Substitutions in a nanobody against an Opiinae helical protein

The surface that the nanobody covers is almost entirely helical, formed by a stretch in the middle of the target chain and another near its C-terminus. The target is coiled-coil-helix-coiled-coil-helix domain-containing protein 7 from Opiinae, or possibly one domain of it. All structures and outcomes here are computed predictions, plausible but untested by experiment.

Target sequence: MAKNKSEIETVRQEAILKNPCFEESEGTRKCLEKNVYDRKPCFLYFENFKRCKQFWNIVKWTRRSEGIEPELPPPDERKKIKAEFMQKLHGQ

Starting nanobody: QVQLQESGGGSVQAGGSLRLSCVASGSVSGIYRTDWYRQAPGKQRELVAGIYSGGSTTYGDFVKGRFTISRDNAKNTVYLQMDSLKPEDTAVYYCAAGVVSPDFTLSRYWGHGTQVTVSS

Structure prediction before any mutation:
């Protein structure tokens, strides 16, 4: 089903809302497309996406265990919360 | 696979102190946070304290500065120093570890618990 540009941007913003690793997943997809779905040249994109998923799963699970809602921070809070959790996990 | 063993529980009079220990073994490198929980008869399990792999700590509101969580990384041990104990602190205290595996699976492991009894 074809969508106009306004509808495509709405779907993109909804994806970003639900997926804190949206840009990392898009980077991987674009790399695969550029390389005719050869995964080898895209290794660093896959690793970056994996690390992003790990980090935000730790954040969500921790927030759930402390009774904090929403479990996934909204996009405008993610930069701040990422910095806070990096300090908690790594002492920085 | 992470195994947790608590120790240090016992009976003490009100106003006394106890130090609980939680020794972790197995695949300990994936532990991102270790917690103490407690559960009294007829009550829900509640968070007492937690310590992140980076060293930051958190405490349940009822602690009010009476308990201190700390860690000795060389021994893979997390401690709960409990001072100014009250009868309402009587509970089974559980160690719990949040673990992330290399495949990004999140797991929580629990110890068997250690009894703390505070008599008035």
């Amino acid at each position: 089903m074809a969508k106009n540009k306004s509808e495509i941007e709405t779907v993109r913003q909804e994806a970003i809302l639900k997926n804190p690793c949206f840009e990392e997943s898009e980077g991987t997809r674009k790399c695969l497309e550029k390389n005719v779905y050869d995964r080898k040249p895209c290794f660093l994109y896959f690793e970056n996406f994996k690390r992003c998923k790990q980090f935000w799963n730790i954040v969500k699970w921790t927030r759930r265990s402390e009774g904090i809602e929403p479990e996934l921070p909204p996009p405008d809070e993610r930069k701040k919360i990422k910095a806070e959790f990096m300090q908690k996990l790594h002492g920085q | 696979q992470v195994q947790l063993q608590e120790s240090g529980g016992g009976s003490v009079q009100a106003g006394g102190s106890l130090r609980l220990s939680c020794v972790a073994s197995g695949s300990v490198s994936g532990i991102y946070r270790t917690d103490w929980y407690r559960q009294a008869p007829g009550k829900q399990r509640e968070l007492v304290a937690g310590i992140y792999s980076g060293g930051s700590t958190t405490y349940g509101d009822f602690v009010k500065g009476r308990f201190t969580i700390s860690r000795d990384n060389a021994k893979n041990t997390v401690y709960l120093q409990m001072d100014s104990l009250k009868p309402e602190d009587t509970a089974v205290y559980y160690c719990a570890a949040g673990v992330v595996s290399p495949d990004f699976t999140l797991s929580r492991y629990w110890g068997h618990g250690t009894q703390v009894t505070v008599s008035s």

Numbering runs sequentially along each chain and follows no antibody scheme. Each design modifies the running best, and its substitutions carry forward only where stated.

1. The design puts threonine in place of Gly54 in the binder's CDR2. The starting nanobody has no reliable pose, so glycine has no assignable contacts. The predicted consequence is weakened binding. The variant also fails to settle on the target, leaving no contacts to explain the decline.

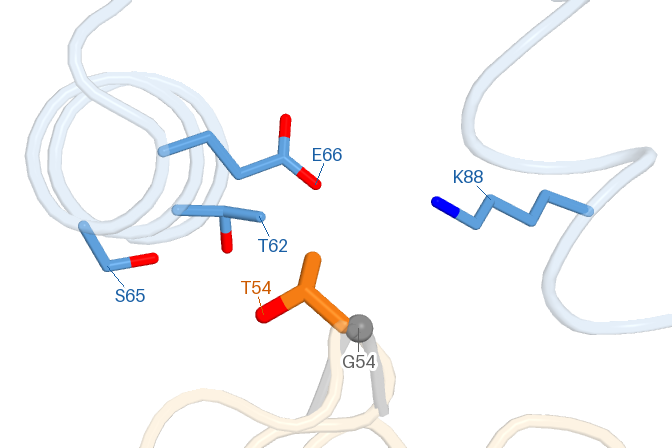
Threonine in place of Gly54 near target Thr62, Ser65, Glu66 and Lys88, with the old side chain gray, the new one orange and target residues blue. In every panel, a dashed line is a polar contact in that particular model; the description keeps to bonds found in a majority of the models.

2. Tyrosine goes in place of Leu106 in the binder's CDR3, whose partners are likewise undefined. Evaluated for its effect on binding, the substitution is predicted to be about neutral. Tyrosine lies against target Asn57, Ile58 and Trp61 and hydrogen-bonds to the backbone of Asn57 and Ile58. The contacts do not explain the lack of gain, and leucine stays.

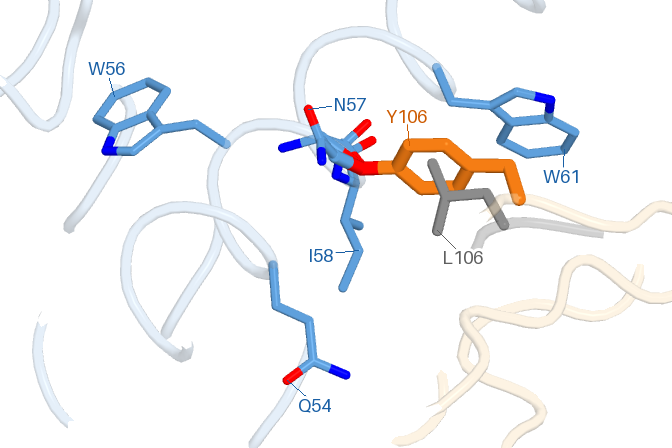
Tyrosine in place of Leu106, with target Gln54, Trp56, Asn57, Ile58 and Trp61.

3. The design has glutamine in place of the binder's Gly54, which still has no defined partners. There is reason to expect much stronger binding. The nanobody now takes a defined pose, with glutamine resting on target Lys88. A long, flexible side chain may reach where glycine and short, branched threonine cannot, though this modest contact hardly explains so large a gain. The design becomes the running best.

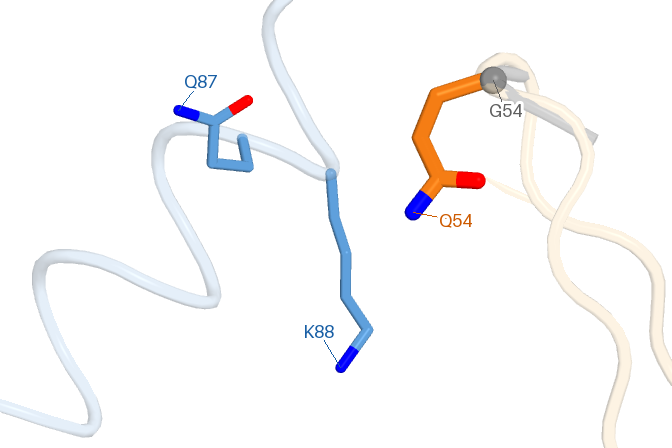
Glutamine in place of Gly54, with target Gln87 and Lys88.

4. Tyrosine goes in place of Asp103 in the binder's CDR3, where aspartate only grazes target Arg51 and Gln54. The variant's predicted grip is far looser than before, and no dependable pose remains. Aspartate may shape the loop or offer a useful negative charge near Arg51, but its light contacts leave the cause uncertain.

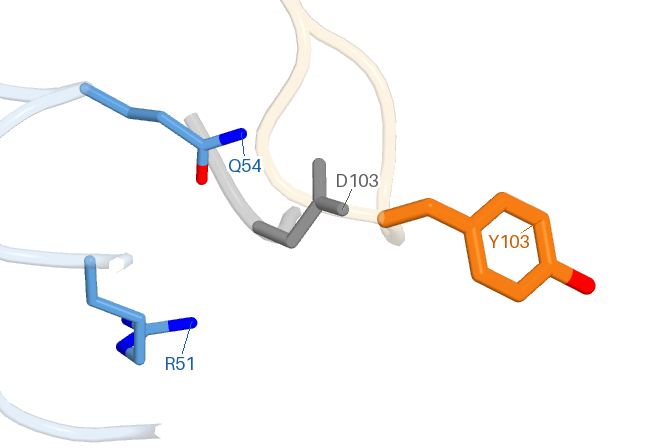
Tyrosine in place of Asp103, with target Arg51 and Gln54.

5. The design carries aspartate in place of the binder's Phe104, a CDR3 residue nestled against target Arg51, Gln54, Phe55, Ile58, Met86 and Leu89. When introduced, it is predicted to impair binding severely. The model cannot place the variant with confidence. A small carboxylate probably cannot replace the ring's broad packing, and it is costly to strip of water beside nonpolar side chains.

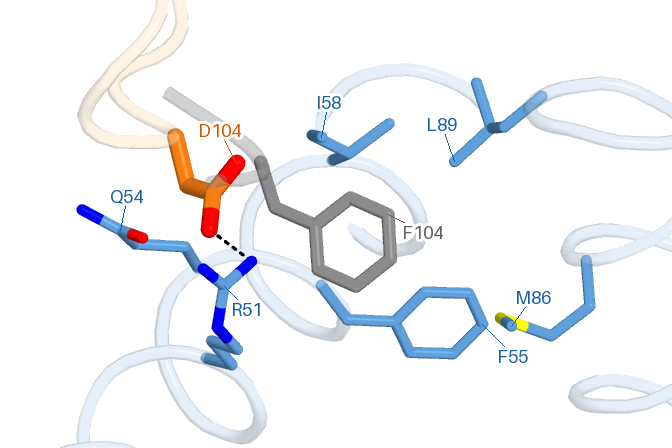
Aspartate in place of Phe104, with target Arg51, Gln54, Phe55, Ile58, Met86 and Leu89.

6. Valine goes in place of Arg33 in the binder's CDR1. The arginine lies on target Trp61, hydrogen-bonds to Ser65 and forms a salt bridge with Glu66. Modelled binding is far worse than that of the running best, with no settled pose. Valine lacks the reach, charge and hydrogen-bond donors that likely anchor this loop.

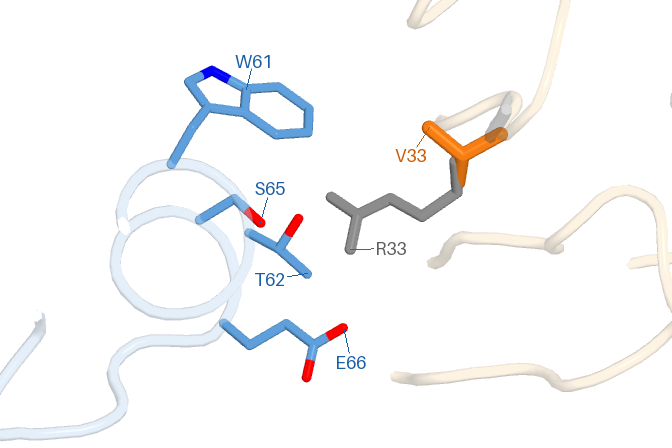
Valine in place of Arg33, with target Trp61, Thr62, Ser65 and Glu66.

7. The design tries leucine in place of the binder's Arg33, again the partner of target Trp61, Ser65 and Glu66. The predicted consequence is greatly weakened binding, and the pose is again uncertain. Since a larger hydrophobic residue also fails, the missing feature is probably arginine's long, positively charged side chain.

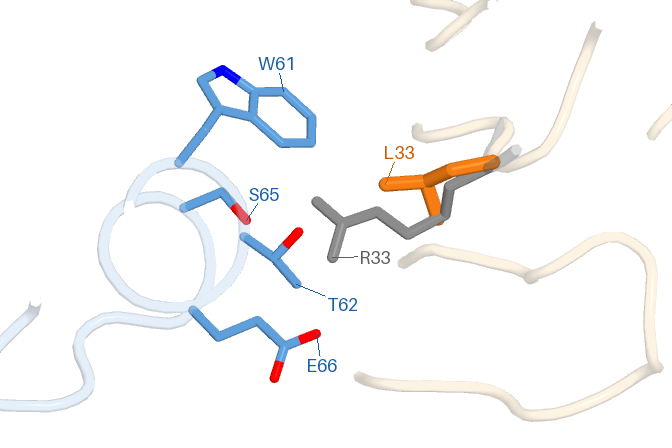
Leucine in place of Arg33, with target Trp61, Thr62, Ser65 and Glu66.

8. The binder's CDR2 receives tryptophan in place of Tyr52 and histidine in place of Thr58. Tyrosine touches target Thr62 and Lys88 and hydrogen-bonds to Glu66, while threonine rests on Glu66. The computed call on binding is favorable. Tryptophan gives up that hydrogen bond but spans target Ile58, Thr62, Phe85, Lys88 and Leu89, and histidine stays against Glu66.

The pose shifts. Binder Val100 moves from target Ile58 to Gln54, and binder Phe104 gains contact with target Lys50 and a backbone hydrogen bond to target Gln54. Binder Tyr32 and Arg33 lose their hydrogen bonds to target Thr62 and Ser65, respectively. Wider nonpolar coverage may outweigh these losses, but neither substitution can be credited alone. Both enter the running best.

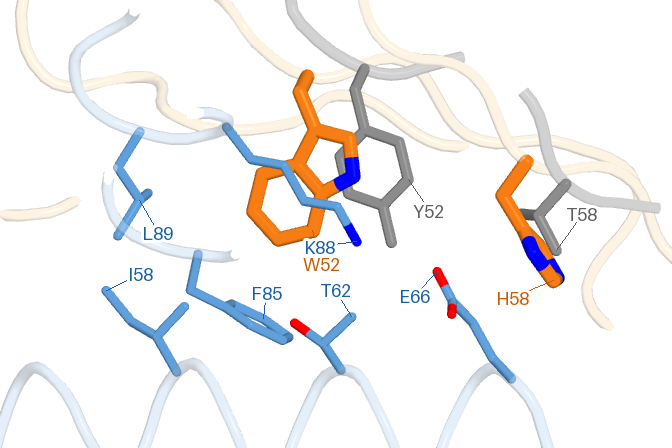
Tryptophan in place of Tyr52 and histidine in place of Thr58, with target Ile58, Thr62, Glu66, Phe85, Lys88 and Leu89.

9. Tyrosine goes in place of the binder's Phe104, which now sits against target Lys50, Arg51 and Gln54, its backbone hydrogen-bonded to the last. There is reason to expect stronger binding. Tyrosine keeps the packing and extends to target Glu47, with which it forms a hydrogen bond. Its hydroxyl probably suits this charged end of the site while the ring preserves the fit. The design becomes the running best.

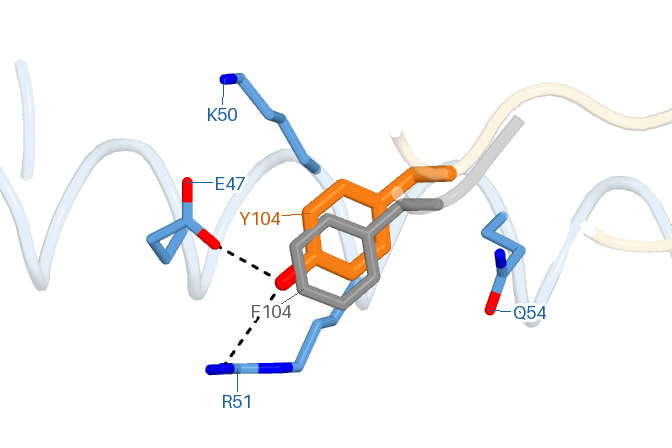
Tyrosine in place of Phe104, with target Glu47, Lys50, Arg51 and Gln54.

10. The binder's CDR3 takes glutamine in place of Gly98 and asparagine in place of Leu106. Glycine has no persistent partner, whereas leucine covers target Gln54, Asn57, Ile58 and Trp61. The variant's predicted grip is looser than before. Binder Gln98 and Arg108 reach target Trp61, but Asn106 keeps only Ile58. Binder Trp52 leaves target Ile58 and Leu89, and binder Gln54 also leaves Leu89. Lost nonpolar packing is a plausible cause, though this design cannot apportion it.

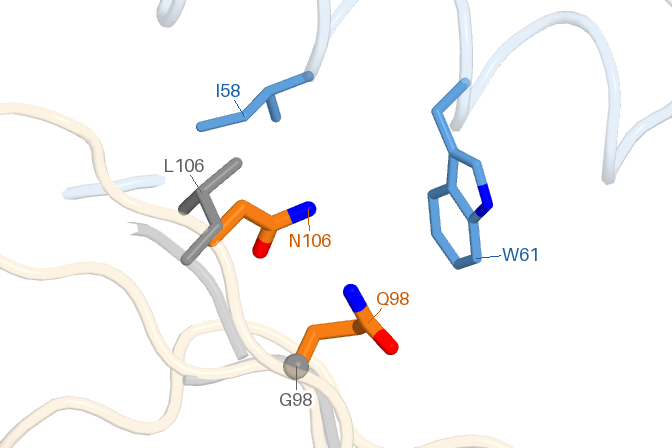
Glutamine in place of Gly98 and asparagine in place of Leu106, with target Ile58 and Trp61.

11. The design puts threonine in place of the binder's Trp52, which spans target Ile58, Thr62, Phe85, Lys88 and Leu89. When introduced, it is predicted to impair binding sharply, and no reliable pose survives. Threonine is probably too small to bridge the two helical stretches as the aromatic tyrosine and tryptophan do.

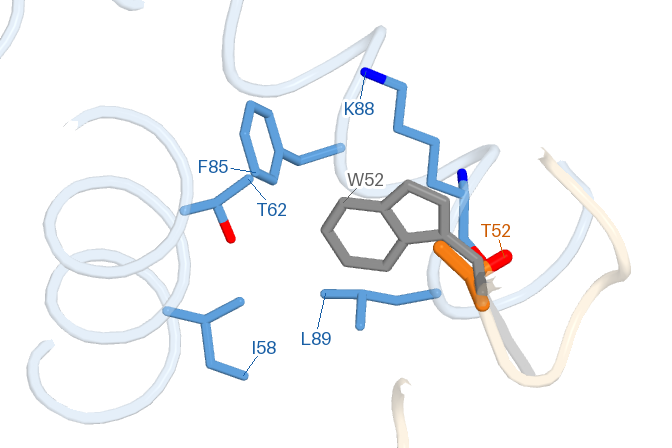
Threonine in place of Trp52, with target Ile58, Thr62, Phe85, Lys88 and Leu89.

12. Asparagine alone goes in place of the binder's Leu106, the residue covering target Gln54, Asn57, Ile58 and Trp61. Predicted binding is worse than that of the running best. Asparagine hydrogen-bonds to the side chain and backbone of target Gln54 and still touches Ile58, but leaves Asn57 and Trp61. The polar bonds apparently do not repay the lost packing, which both leucine and tyrosine can supply.

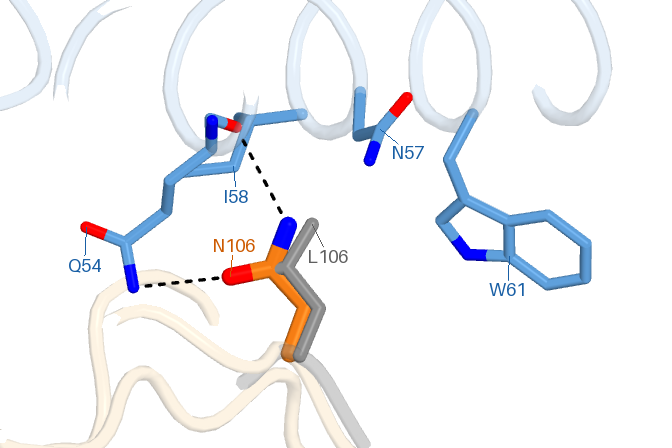
Asparagine in place of Leu106, with target Gln54, Asn57, Ile58 and Trp61.

13. The design combines glutamine in place of Gly98 with threonine in place of Val99. Neither original CDR3 residue of the binder touches the target consistently. The predicted consequence is much weaker binding, without a trustworthy pose. Contacts offer no explanation, although either substitution could disturb the loop's shape.

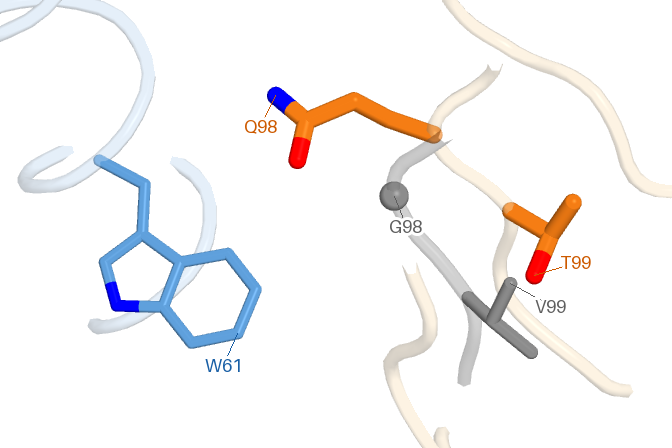
Glutamine in place of Gly98 and threonine in place of Val99, with target Trp61.

14. The binder receives leucine in place of Tyr32 in CDR1 and lysine in place of Tyr104. Tyr32 lies on target Ile58 and Leu89, while Tyr104 hydrogen-bonds to target Glu47 and packs along it, Lys50, Arg51 and Gln54. The computed call on binding is strongly unfavorable. Leucine retains only Ile58, and lysine brings a positive charge close to target Lys50. Binder Leu106 also leaves target Gln54, although binder Arg33 gains packing on Glu66 and binder Arg108 reaches Trp61 and Ser65. Repulsion and lost aromatic surface may both contribute, in unknown shares.

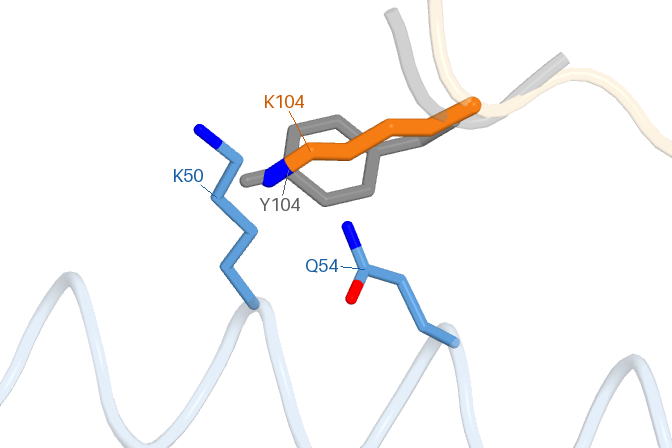
Lysine in place of Tyr104, with target Lys50 and Gln54.

15. Glutamine alone goes in place of the binder's Gly98, which has no lasting target contact. There is reason to expect far weaker binding, and the variant has no clear pose. Glycine may permit a loop conformation that a side chain hinders. This could account for design 13, but the contacts do not explain why the loss is milder alongside Asn106 in design 10.

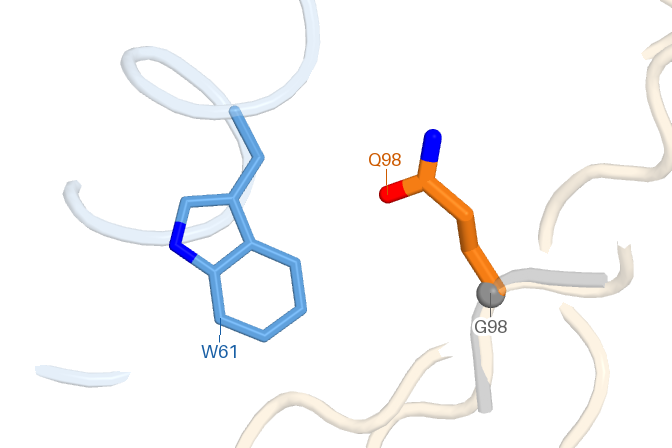
Glutamine in place of Gly98, with target Trp61.

16. The design has threonine in place of the binder's Ser101, a CDR3 residue that just brushes target Gln54. The variant's predicted grip is much looser than before. Threonine finds no steady partner. Binder Tyr104 gains contact with target Phe55 and Ile58, and binder Thr105 hydrogen-bonds to target Gln54. Meanwhile, binder Trp52 loses target Ile58, and binder Gln54 loses target Leu89 and His90. The added methyl may reshape CDR3 enough to unseat CDR2.

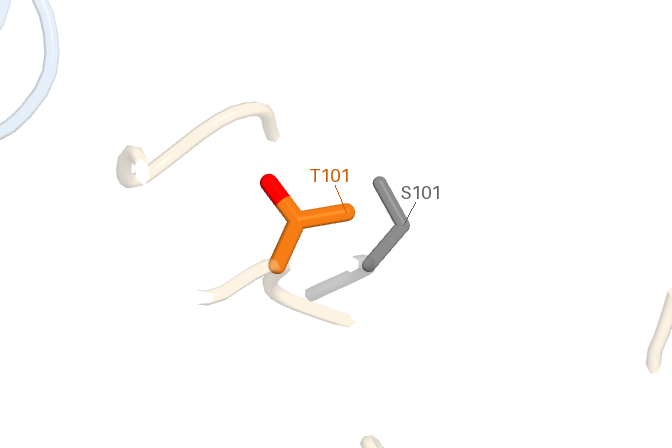
Close-up of threonine in place of Ser101, with no target residue near enough to draw.

17. The binder takes lysine in place of His58, which rests on target Glu66, and alanine in place of Val100, which rests on target Gln54. When introduced together, they are predicted to impair binding heavily. No convincing pose emerges, even though lysine could in principle pair with Glu66. Lost packing at either position may be responsible.

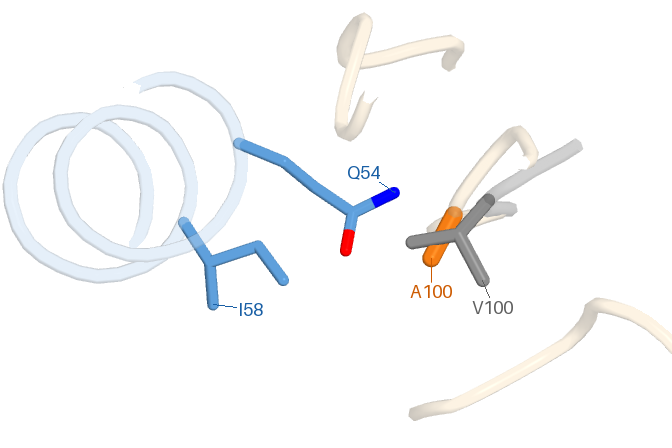
Alanine in place of Val100, with target Gln54 and Ile58.

The overall best is design 9, which adds Gln54, Trp52, His58 and Tyr104 to the starting nanobody. It has a confidently modelled interface and is predicted to bind far better than the start.

Final sequence: QVQLQESGGGSVQAGGSLRLSCVASGSVSGIYRTDWYRQAPGKQRELVAGIWSQGSTHYGDFVKGRFTISRDNAKNTVYLQMDSLKPEDTAVYYCAAGVVSPDYTLSRYWGHGTQVTVSS

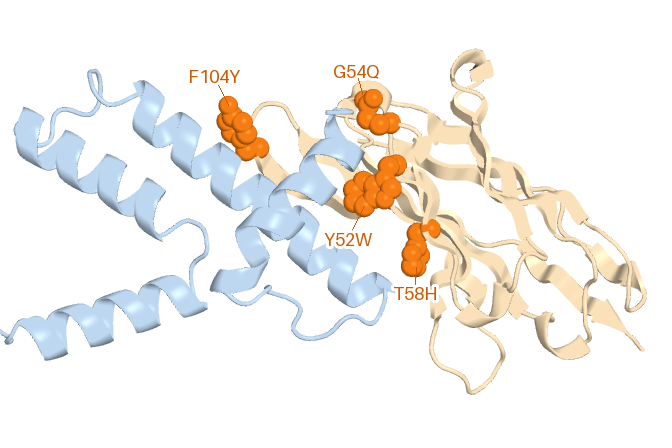
The final complex, with the target pale blue, the binder pale orange and side chains that differ from the start as orange spheres.

The predictions favor broad aromatic and nonpolar packing, bordered by well-matched polar groups. Target Ile58 is central, shared by binder Tyr32, Trp52 and Leu106. Binder position 52 suits a large aromatic that also reaches target Phe85 and Leu89, and position 106 suits a hydrophobic side chain covering Trp61. At the edges, the model prefers binder Arg33 for its salt bridge to target Glu66, Tyr104 for its ring and hydrogen bond to Glu47, and glutamine at binder position 54 along target Lys88 to Gly91. Binder His58 and framework Leu47 add packing on target Glu66, and Val100 on target Gln54, though their individual worth is untested.

The predictions disfavor small polar residues at binder positions 52, 104 and 106, aliphatic replacements for Arg33, and probably a positive charge beside target Lys50. They also favor leaving binder Gly98, Ser101 and Asp103 alone, since added bulk at these CDR3 positions is costly even though they make little or no contact.